# Designing a nanobody against a ferritin-like protein, one substitution at a time

The target is the ferritin-like metal-binding protein YciE from Oceanospirillaceae.

Target sequence: MSYRTVGDILEFSEGLHRHASALYEQLRDDTQRERVDMMLKLLADHEQRLATALERYRDGNKAAILNEWHQFEAADVADIVMDAKELHMDISVTELVQLALKVDDYLISAYQQLAAEASSAEVRALFEDLANLEQAEKISAVRAALSVDDW

Starting nanobody, the first running best: QVQLVESGGGSVQAGGSLRLSCAASGNTSGIKAMGWFRQAPGKEREGVAALNWRSGNTYYADSVKGRFTVSLDNAKNTVYLQMNSLKPEDTALYYCAASFLFFGDFIFREKLYDYWGQGTQVTVSA

Every structure and binding effect described here is computed, not measured, and could be wrong.

1. What happens when p.Leu101Glu + p.Phe106Ile changes two CDR3 residues? In the starting design, Leu101 packs against the target's Gly15, Leu16, His19 and Val81, while Phe106 rests on its Val77. The predicted effect is strongly negative, so the starting design stays the running best. The model finds no reliable placement for this candidate, which leaves no new contacts to read. A likely problem is the charge that Glu101 brings to a largely greasy contact, though the pair was not tested apart.

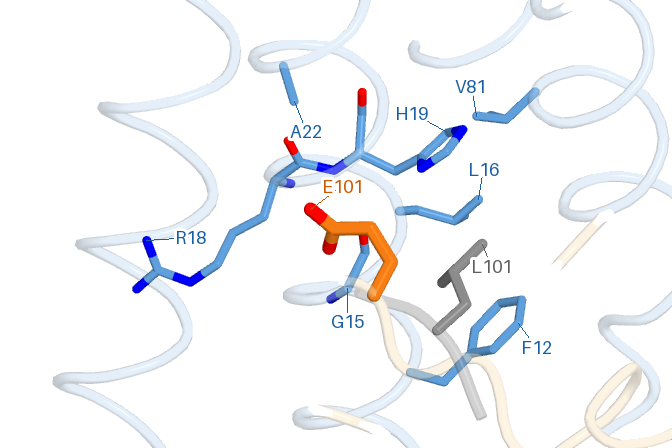
Close-up of p.Leu101Glu, old side chain in gray and new one in orange, with the target's Gly15, Leu16, His19 and Val81 among the residues in blue. Here and below, any dashes link polar atoms that lie close in one sampled model; the discussion ignores those that don't recur across predictions.

2. How does p.Gly30Tyr + p.Asp114Val fare? Gly30, in CDR1, only grazes the target's Arg18. Asp114, in CDR3, packs on His19 and hydrogen-bonds to it, and its backbone hydrogen-bonds to Gln26. This candidate ranks higher and becomes the running best. Tyr30 now packs on the target's Arg18 and Glu55 and hydrogen-bonds to Glu55. Val114 keeps the backbone bond to Gln26 and packs on His19, Ala22 and Leu23. Binder Lys32 also gains a salt bridge with Glu11, while Phe103 and Phe106 lose Val77. The added side-chain contact at both positions may help, but the gain belongs to the pair.

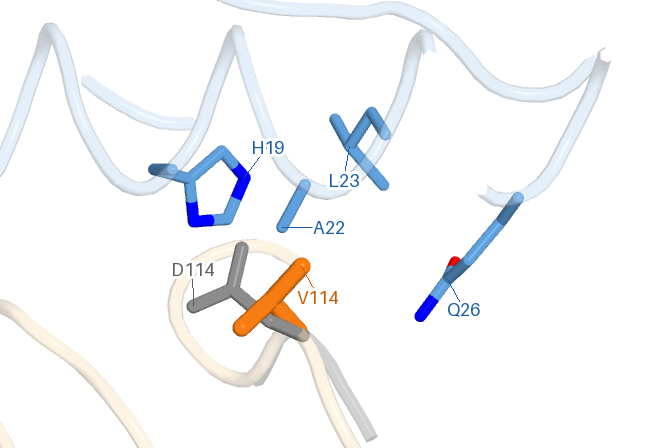
Close-up of p.Asp114Val beside the target's His19, Ala22, Leu23 and Gln26.

3. Can the running best take p.Tyr30Phe + p.Phe103Pro + p.Leu112Lys? Tyr30 has the Arg18 and Glu55 contacts just described, Phe103 packs on the target's Arg4 and Ala74, and Leu112, also in CDR3, makes only slight contact with His19. By the model, this candidate is far less likely to bind, and it is not carried forward. No dependable pose emerges. Proline restricts the backbone, which could disturb the CDR3 loop, but three changes at once leave the cause open.

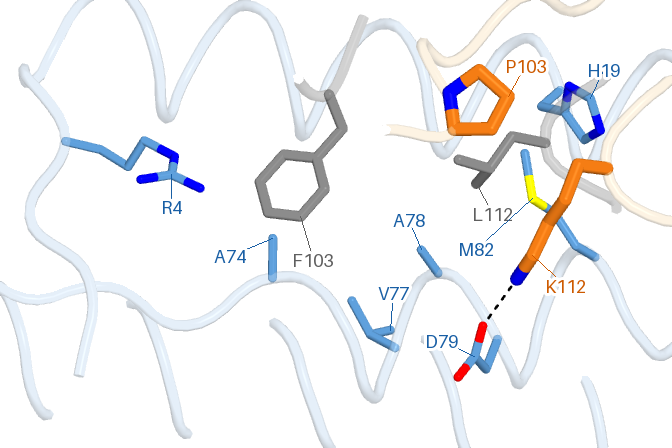
Close-up of p.Leu112Lys and p.Phe103Pro, with the target's His19, Ala74, Val77 and Met82 among the residues drawn.

4. What does p.Tyr30Trp + p.Leu101Glu do? Tyr30 still packs on the target's Arg18 and Glu55 and bonds to Glu55; Leu101 now lies against Phe12, Gly15 and Leu16. The candidate scores far below the running best, which stands. Again the model cannot place it with confidence. Glu101 would put a charge beside the nonpolar Phe12 and Leu16, a plausible fault, but this test says little about Trp30 by itself.

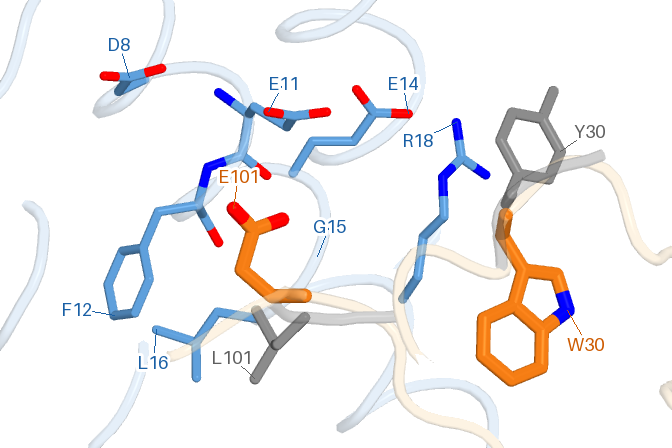
Close-up of p.Leu101Glu and p.Tyr30Trp, laid onto the earlier design's pose, near the target's Glu11, Phe12, Leu16 and Arg18.

5. Is an aromatic ring needed at position 30, or will p.Tyr30Leu do? The tyrosine being replaced packs on the target's Arg18 and Glu55 and hydrogen-bonds to Glu55. With leucine there, the candidate is a much poorer predicted binder, and the running best is unchanged. The whole pose shifts: Leu30 rests on Glu11 and Glu14 instead, Leu101 loses Gly15, and Phe103 trades Ala74 for Val77 and Ala78. Leucine has neither the ring nor the hydroxyl, so it probably cannot replace tyrosine's contacts.

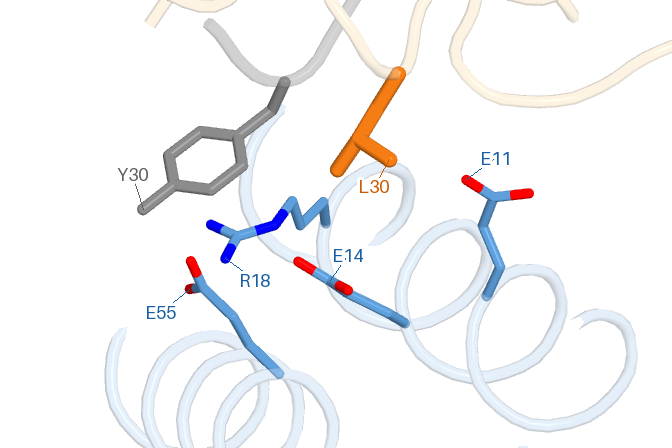
Close-up of p.Tyr30Leu with the target's Glu11, Glu14, Arg18 and Glu55.

6. What about a smaller side chain at the same place, p.Tyr30Val? The contacts at stake are again packing on the target's Arg18 and Glu55 and the hydrogen bond to Glu55. This candidate ranks lower, and the running best holds. Val30 still packs on Arg18 but no longer reaches Glu55, and binder Tyr115 loses its packing on Ala22. Valine's smaller size probably explains the lost reach.

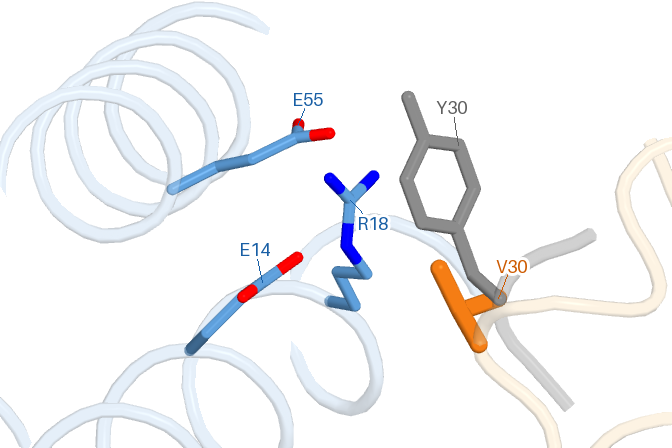
Close-up of p.Tyr30Val with the target's Glu14, Arg18 and Glu55.

7. Does position 114 accept a polar side chain, as in p.Val114Asn? Val114 packs on the target's His19, Ala22 and Leu23, and its backbone bonds to Gln26. The predicted effect is negative, and large; valine stays. Asn114 keeps the backbone bond and the packing on His19 and Ala22, and even adds a hydrogen bond to His19, but it loses Leu23. The likely cost is a polar group where part of the surface is greasy.

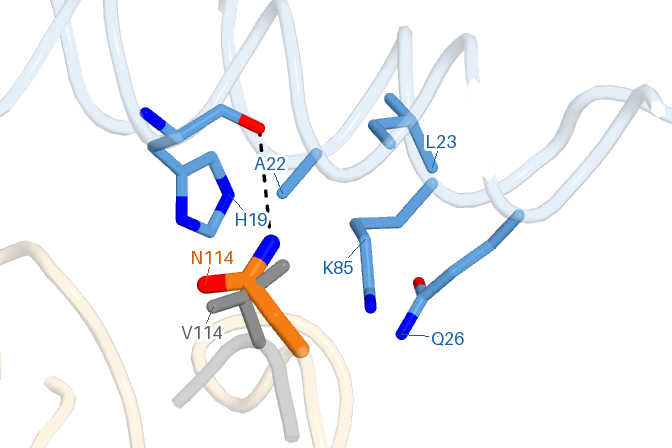
Close-up of p.Val114Asn among the target's His19, Ala22, Leu23 and Gln26.

8. Can p.Ala33Val matter when Ala33, in CDR1, has no steady contact with the target? The model says it does: this candidate is a better predicted binder and becomes the running best. Val33 makes no steady target contact either, so the interface does not explain the gain. An effect inside the nanobody is possible, but nothing here shows one.

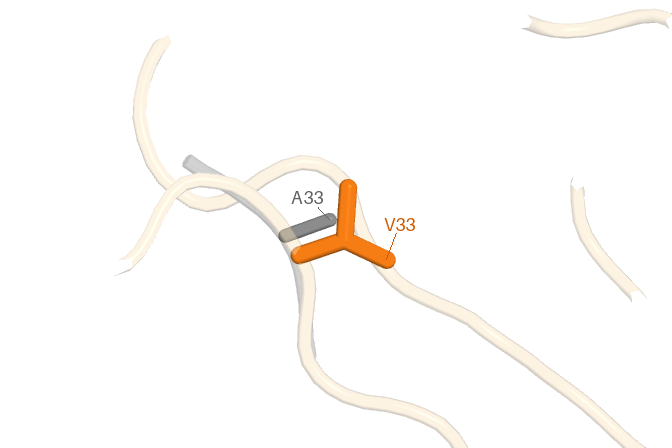
Close-up of p.Ala33Val, where no target residue is close enough to be drawn.

9. How does the running best respond to p.Leu101Glu + p.Lys111Val? Leu101 packs on the target's Phe12, Gly15 and Leu16, and Lys111, further along CDR3, packs on Asp83. The candidate ranks far lower and is dropped. No trustworthy pose comes back. The pair puts an acid on a greasy contact and removes a positive charge beside an acidic residue; either could hurt, and the test cannot separate them.

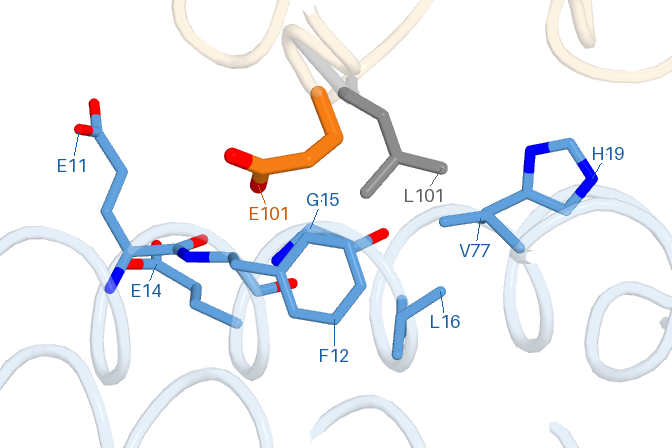
Close-up of p.Leu101Glu, laid onto the earlier design's pose, near the target's Phe12, Gly15, Leu16 and His19.

10. What follows from p.Tyr30Arg + p.Phe103Tyr + p.Val114Gln? Tyr30 holds the target's Arg18 and Glu55, Phe103 packs on Ala74, and Val114 covers His19, Ala22 and Leu23 while its backbone bonds to Gln26. This candidate is much less likely to bind, by the model, so the running best remains. Its pose is too uncertain to yield contacts. Arg30 would face the target's Arg18, like charge against like, which may contribute, though the three changes are not separated.

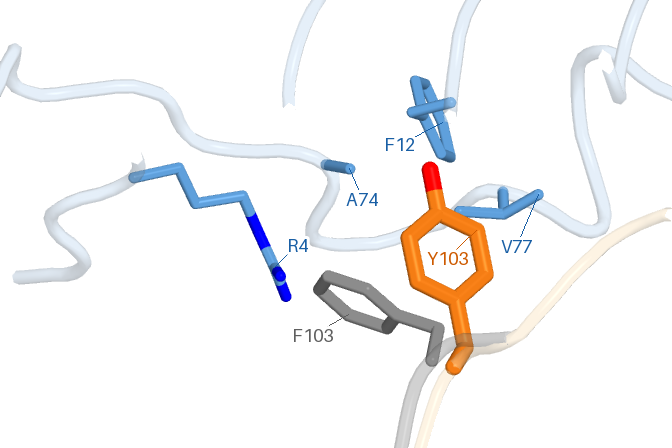
Close-up of p.Phe103Tyr, laid onto the earlier design's pose, near the target's Arg4, Phe12, Ala74 and Val77.

11. Can the binder's basic residues be altered, with p.Lys32Asn + p.Arg54Lys + p.Leu101His? Lys32 in CDR1 and Arg54 in CDR2 both form salt bridges with the target's Glu11, and Lys32 packs on it too. Leu101 packs on Phe12, Gly15 and Leu16. The candidate scores far below the running best and is set aside. The model gives no clear placement. Asn32 has no charge to pair with Glu11, one possible weakness among three untested singly.

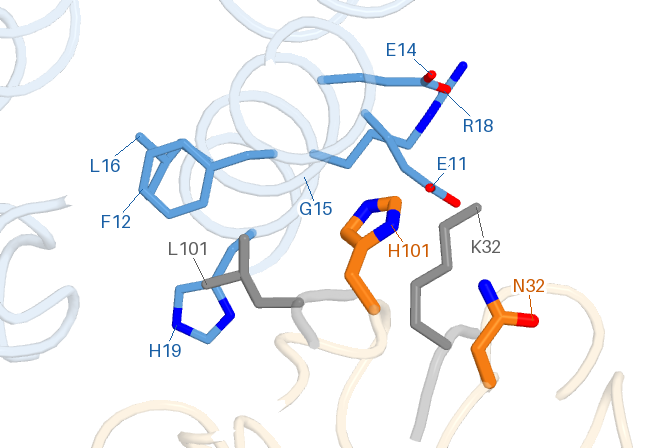
Close-up of p.Leu101His and p.Lys32Asn with the target's Glu11, Phe12, Leu16 and His19 among the residues drawn.

12. Would more hydrogen-bonding side chains help, as in p.Phe103Gln + p.Lys111Arg + p.Val114His? Phe103 packs on the target's Ala74, Lys111 on Asp83, and Val114 on His19, Ala22 and Leu23, with its backbone bonded to Gln26. The predicted effect is strongly negative, and nothing is carried forward. Yet there are new contacts: Arg111 packs on Met82, forms a salt bridge with Glu86 and bonds to Lys85 through its own backbone, while His114 bonds to Gln26 and to the backbone of Ala22. On the other side, Gln103 finds no steady partner, Tyr30 loses Glu55 and Phe100 loses Gly15. Polar Gln103 is a poor match for Ala74, but the drop cannot be pinned on it.

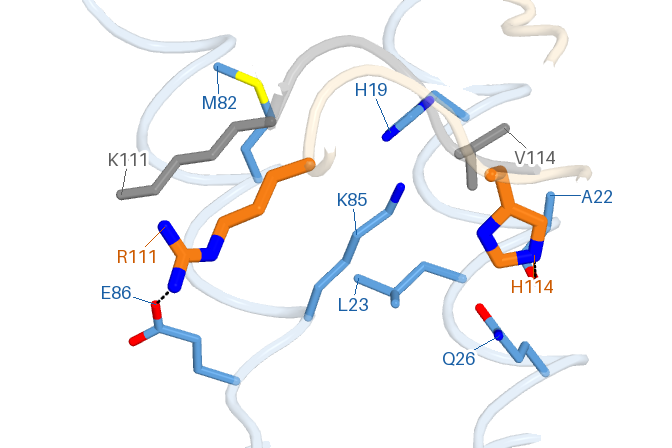
Close-up of p.Val114His and p.Lys111Arg with the target's His19, Gln26, Met82 and Glu86 among the residues drawn.

13. How does p.Tyr30Ser + p.Lys111Arg compare? Tyr30 packs on the target's Arg18 and Glu55 and bonds to Glu55; Lys111 packs on Asp83. This is a poorer predicted binder, and the running best stays. Ser30 packs on Arg18 and hydrogen-bonds to it but no longer touches Glu55. Arg111 packs on Met82 and bonds to the backbone of Val81, leaving Asp83, and Phe106 loses Ala75. Serine's small size probably costs contact, though Arg111 may share the blame.

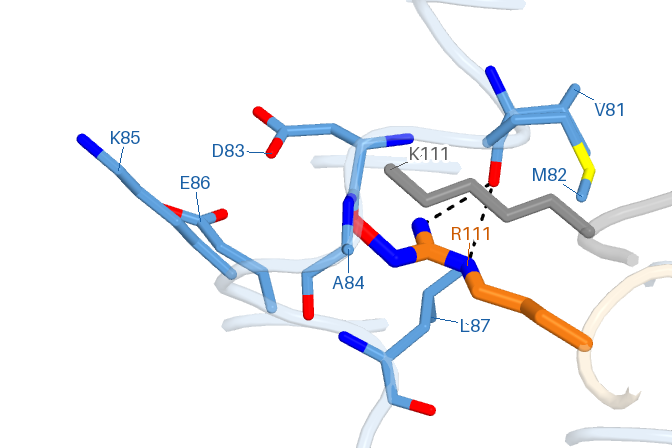
Close-up of p.Lys111Arg with the target's Val81, Met82, Asp83 and Glu86 among the residues drawn.

14. What does the hydroxyl of Tyr30 contribute? p.Tyr30Phe removes it and keeps the ring, which packs on the target's Arg18 and Glu55; the hydroxyl goes with the hydrogen bond to Glu55. The candidate ranks level with the running best, which keeps its tyrosine. Phe30 packs on the same two residues without the hydrogen bond. The ring therefore seems to matter more than the bond.

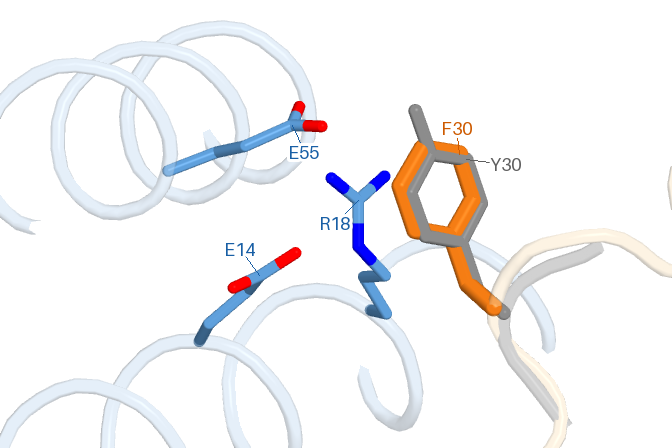
Close-up of p.Tyr30Phe with the target's Glu14, Arg18 and Glu55.

15. How much rests on Tyr115, at the end of CDR3? p.Tyr115Ala cuts back a side chain that packs on the target's Ala22. By the model, the candidate is far less likely to bind, so Tyr115 stays. Ala115 has no steady contact, Tyr30 loses Glu55 and Phe100 loses Gly15. New contacts appear elsewhere, including a salt bridge from Arg54 to Asp8, without making up the difference. Losing a large aromatic side chain is the likely cause.

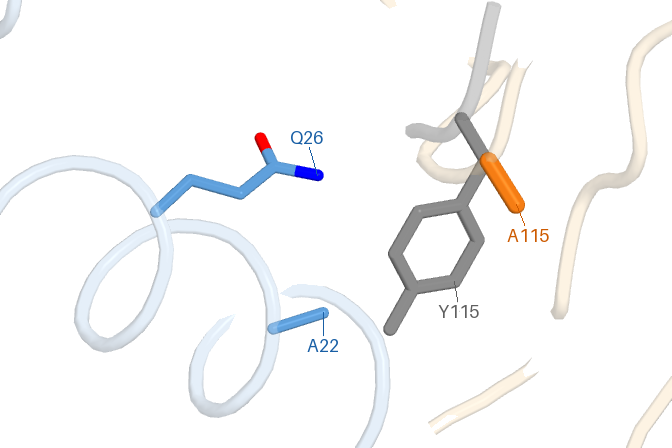
Close-up of p.Tyr115Ala with the target's Ala22 and Gln26.

16. What does p.Phe103Tyr do alone? Phe103 packs on the target's Ala74. The candidate scores above the running best and replaces it. Tyr103 packs on Phe12 as well as Ala74, and its side chain hydrogen-bonds to the backbone of Ala74. The added hydroxyl, able to make that bond while the ring is kept, is a reasonable explanation. It also suggests that Tyr103 was not, by itself, what sank the earlier triple with Arg30 and Gln114.

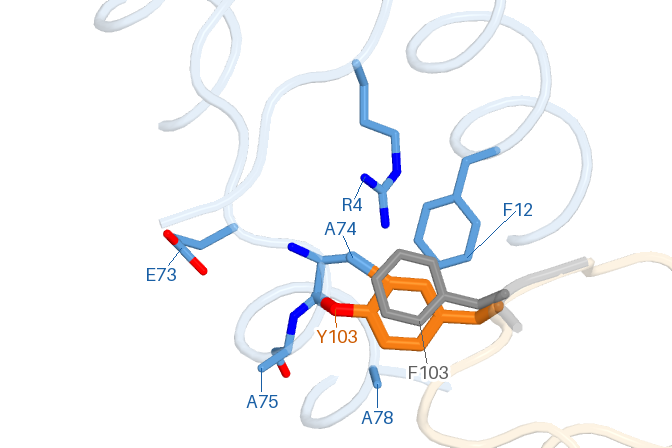
Close-up of p.Phe103Tyr with the target's Phe12, Ala74, Ala75 and Ala78 among the residues drawn.

17. Is there room for a bigger greasy side chain in p.Leu101Trp? Leu101 now packs on the target's Phe12, Gly15, Leu16, His19 and Val81. This candidate ranks lower, and leucine is kept. Trp101 touches most of the same residues, swapping His19 for Val77, but Lys32 loses both its packing and its salt bridge with Glu11. Tryptophan's bulk may force that rearrangement.

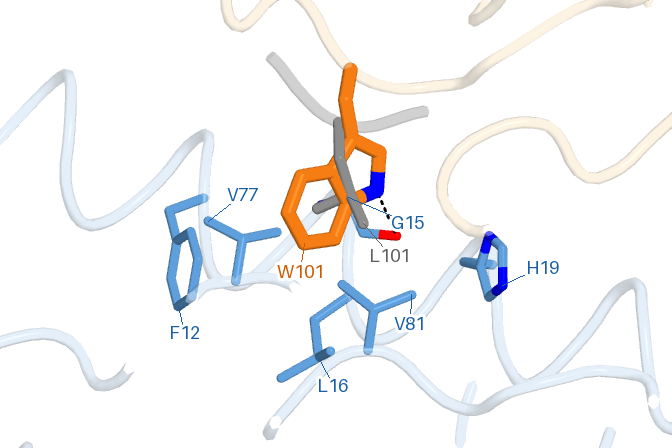
Close-up of p.Leu101Trp with the target's Phe12, Leu16, His19, Val77 and Val81 among the residues drawn.

18. What does the CDR3 triple p.Phe100Tyr + p.Leu101Ile + p.Tyr103Ile change? Phe100 packs on the target's Gly15, Arg18 and His19; Leu101 has the five partners just listed; Tyr103 packs on Phe12 and Ala74 and bonds to the backbone of Ala74. The predicted effect is positive, and the triple becomes the running best. Tyr100 keeps all its partners, Ile101 keeps only Gly15 and Leu16, and Ile103 moves to Val77 and Ala78. Lys32 lets go of Glu11, but Arg109 gains a salt bridge with Asp79, and Lys111 packs on Asp79 and bonds to its backbone. The new pairing of opposite charges may offset what is lost; which substitution matters most is unknown.

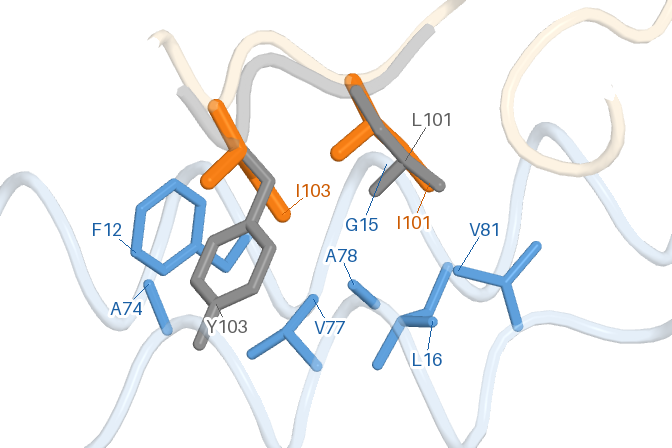
Close-up of p.Leu101Ile and p.Tyr103Ile with the target's Leu16, Ala74, Val77 and Ala78 among the residues drawn.

The overall best is this last candidate, which ranks far above the starting design. It carries p.Gly30Tyr + p.Ala33Val + p.Phe100Tyr + p.Leu101Ile + p.Phe103Ile + p.Asp114Val.

Final sequence: QVQLVESGGGSVQAGGSLRLSCAASGNTSYIKVMGWFRQAPGKEREGVAALNWRSGNTYYADSVKGRFTVSLDNAKNTVYLQMNSLKPEDTALYYCAASYIFIGDFIFREKLYVYWGQGTQVTVSA

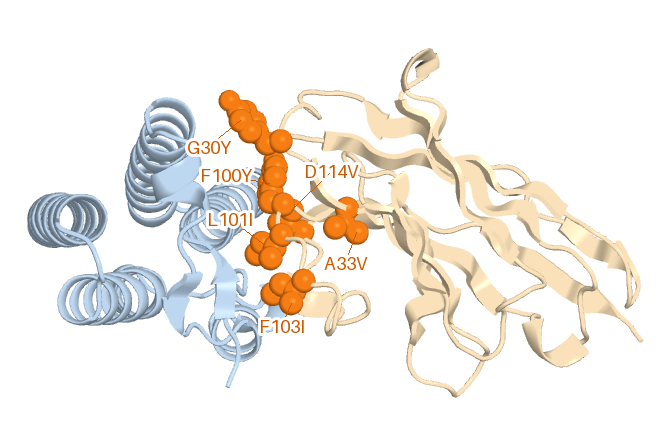
The whole final complex, with the target in pale blue, the binder in pale orange and the side chains that differ from the start as orange spheres.

What does this target want from a binder? The predictions favor an aromatic ring at position 30, lying on the target's Arg18 and Glu55. Tyrosine and phenylalanine rank alike there, while leucine and valine alone do worse.

In CDR3, position 101 favors a mid-sized greasy side chain against Gly15 and Leu16. Leucine serves well and isoleucine works within the winning triple, but tryptophan ranks lower. Glutamate and histidine appear only in failed combinations, so the case against them is suggestive. Position 103 accepts tyrosine, and isoleucine in company; proline and glutamine failed, but only alongside other changes. Position 100 keeps the same contacts as phenylalanine or tyrosine.

Position 114 favors valine, facing His19, Ala22 and Leu23. Asparagine alone is much worse, even with an extra hydrogen bond, so a new polar contact is no guarantee of a gain. Tyr115 should keep its large side chain over Ala22.

Near the acidic Asp79 and Asp83, basic residues make sense: Arg109 and Lys111 both contact this stretch in the final design. Replacements of Lys111 did poorly, though never alone. The salt bridge from Lys32 to Glu11 looks dispensable, since the final design lacks it. And p.Ala33Val is a reminder that a residue away from the target can shift a prediction for reasons the contacts do not show.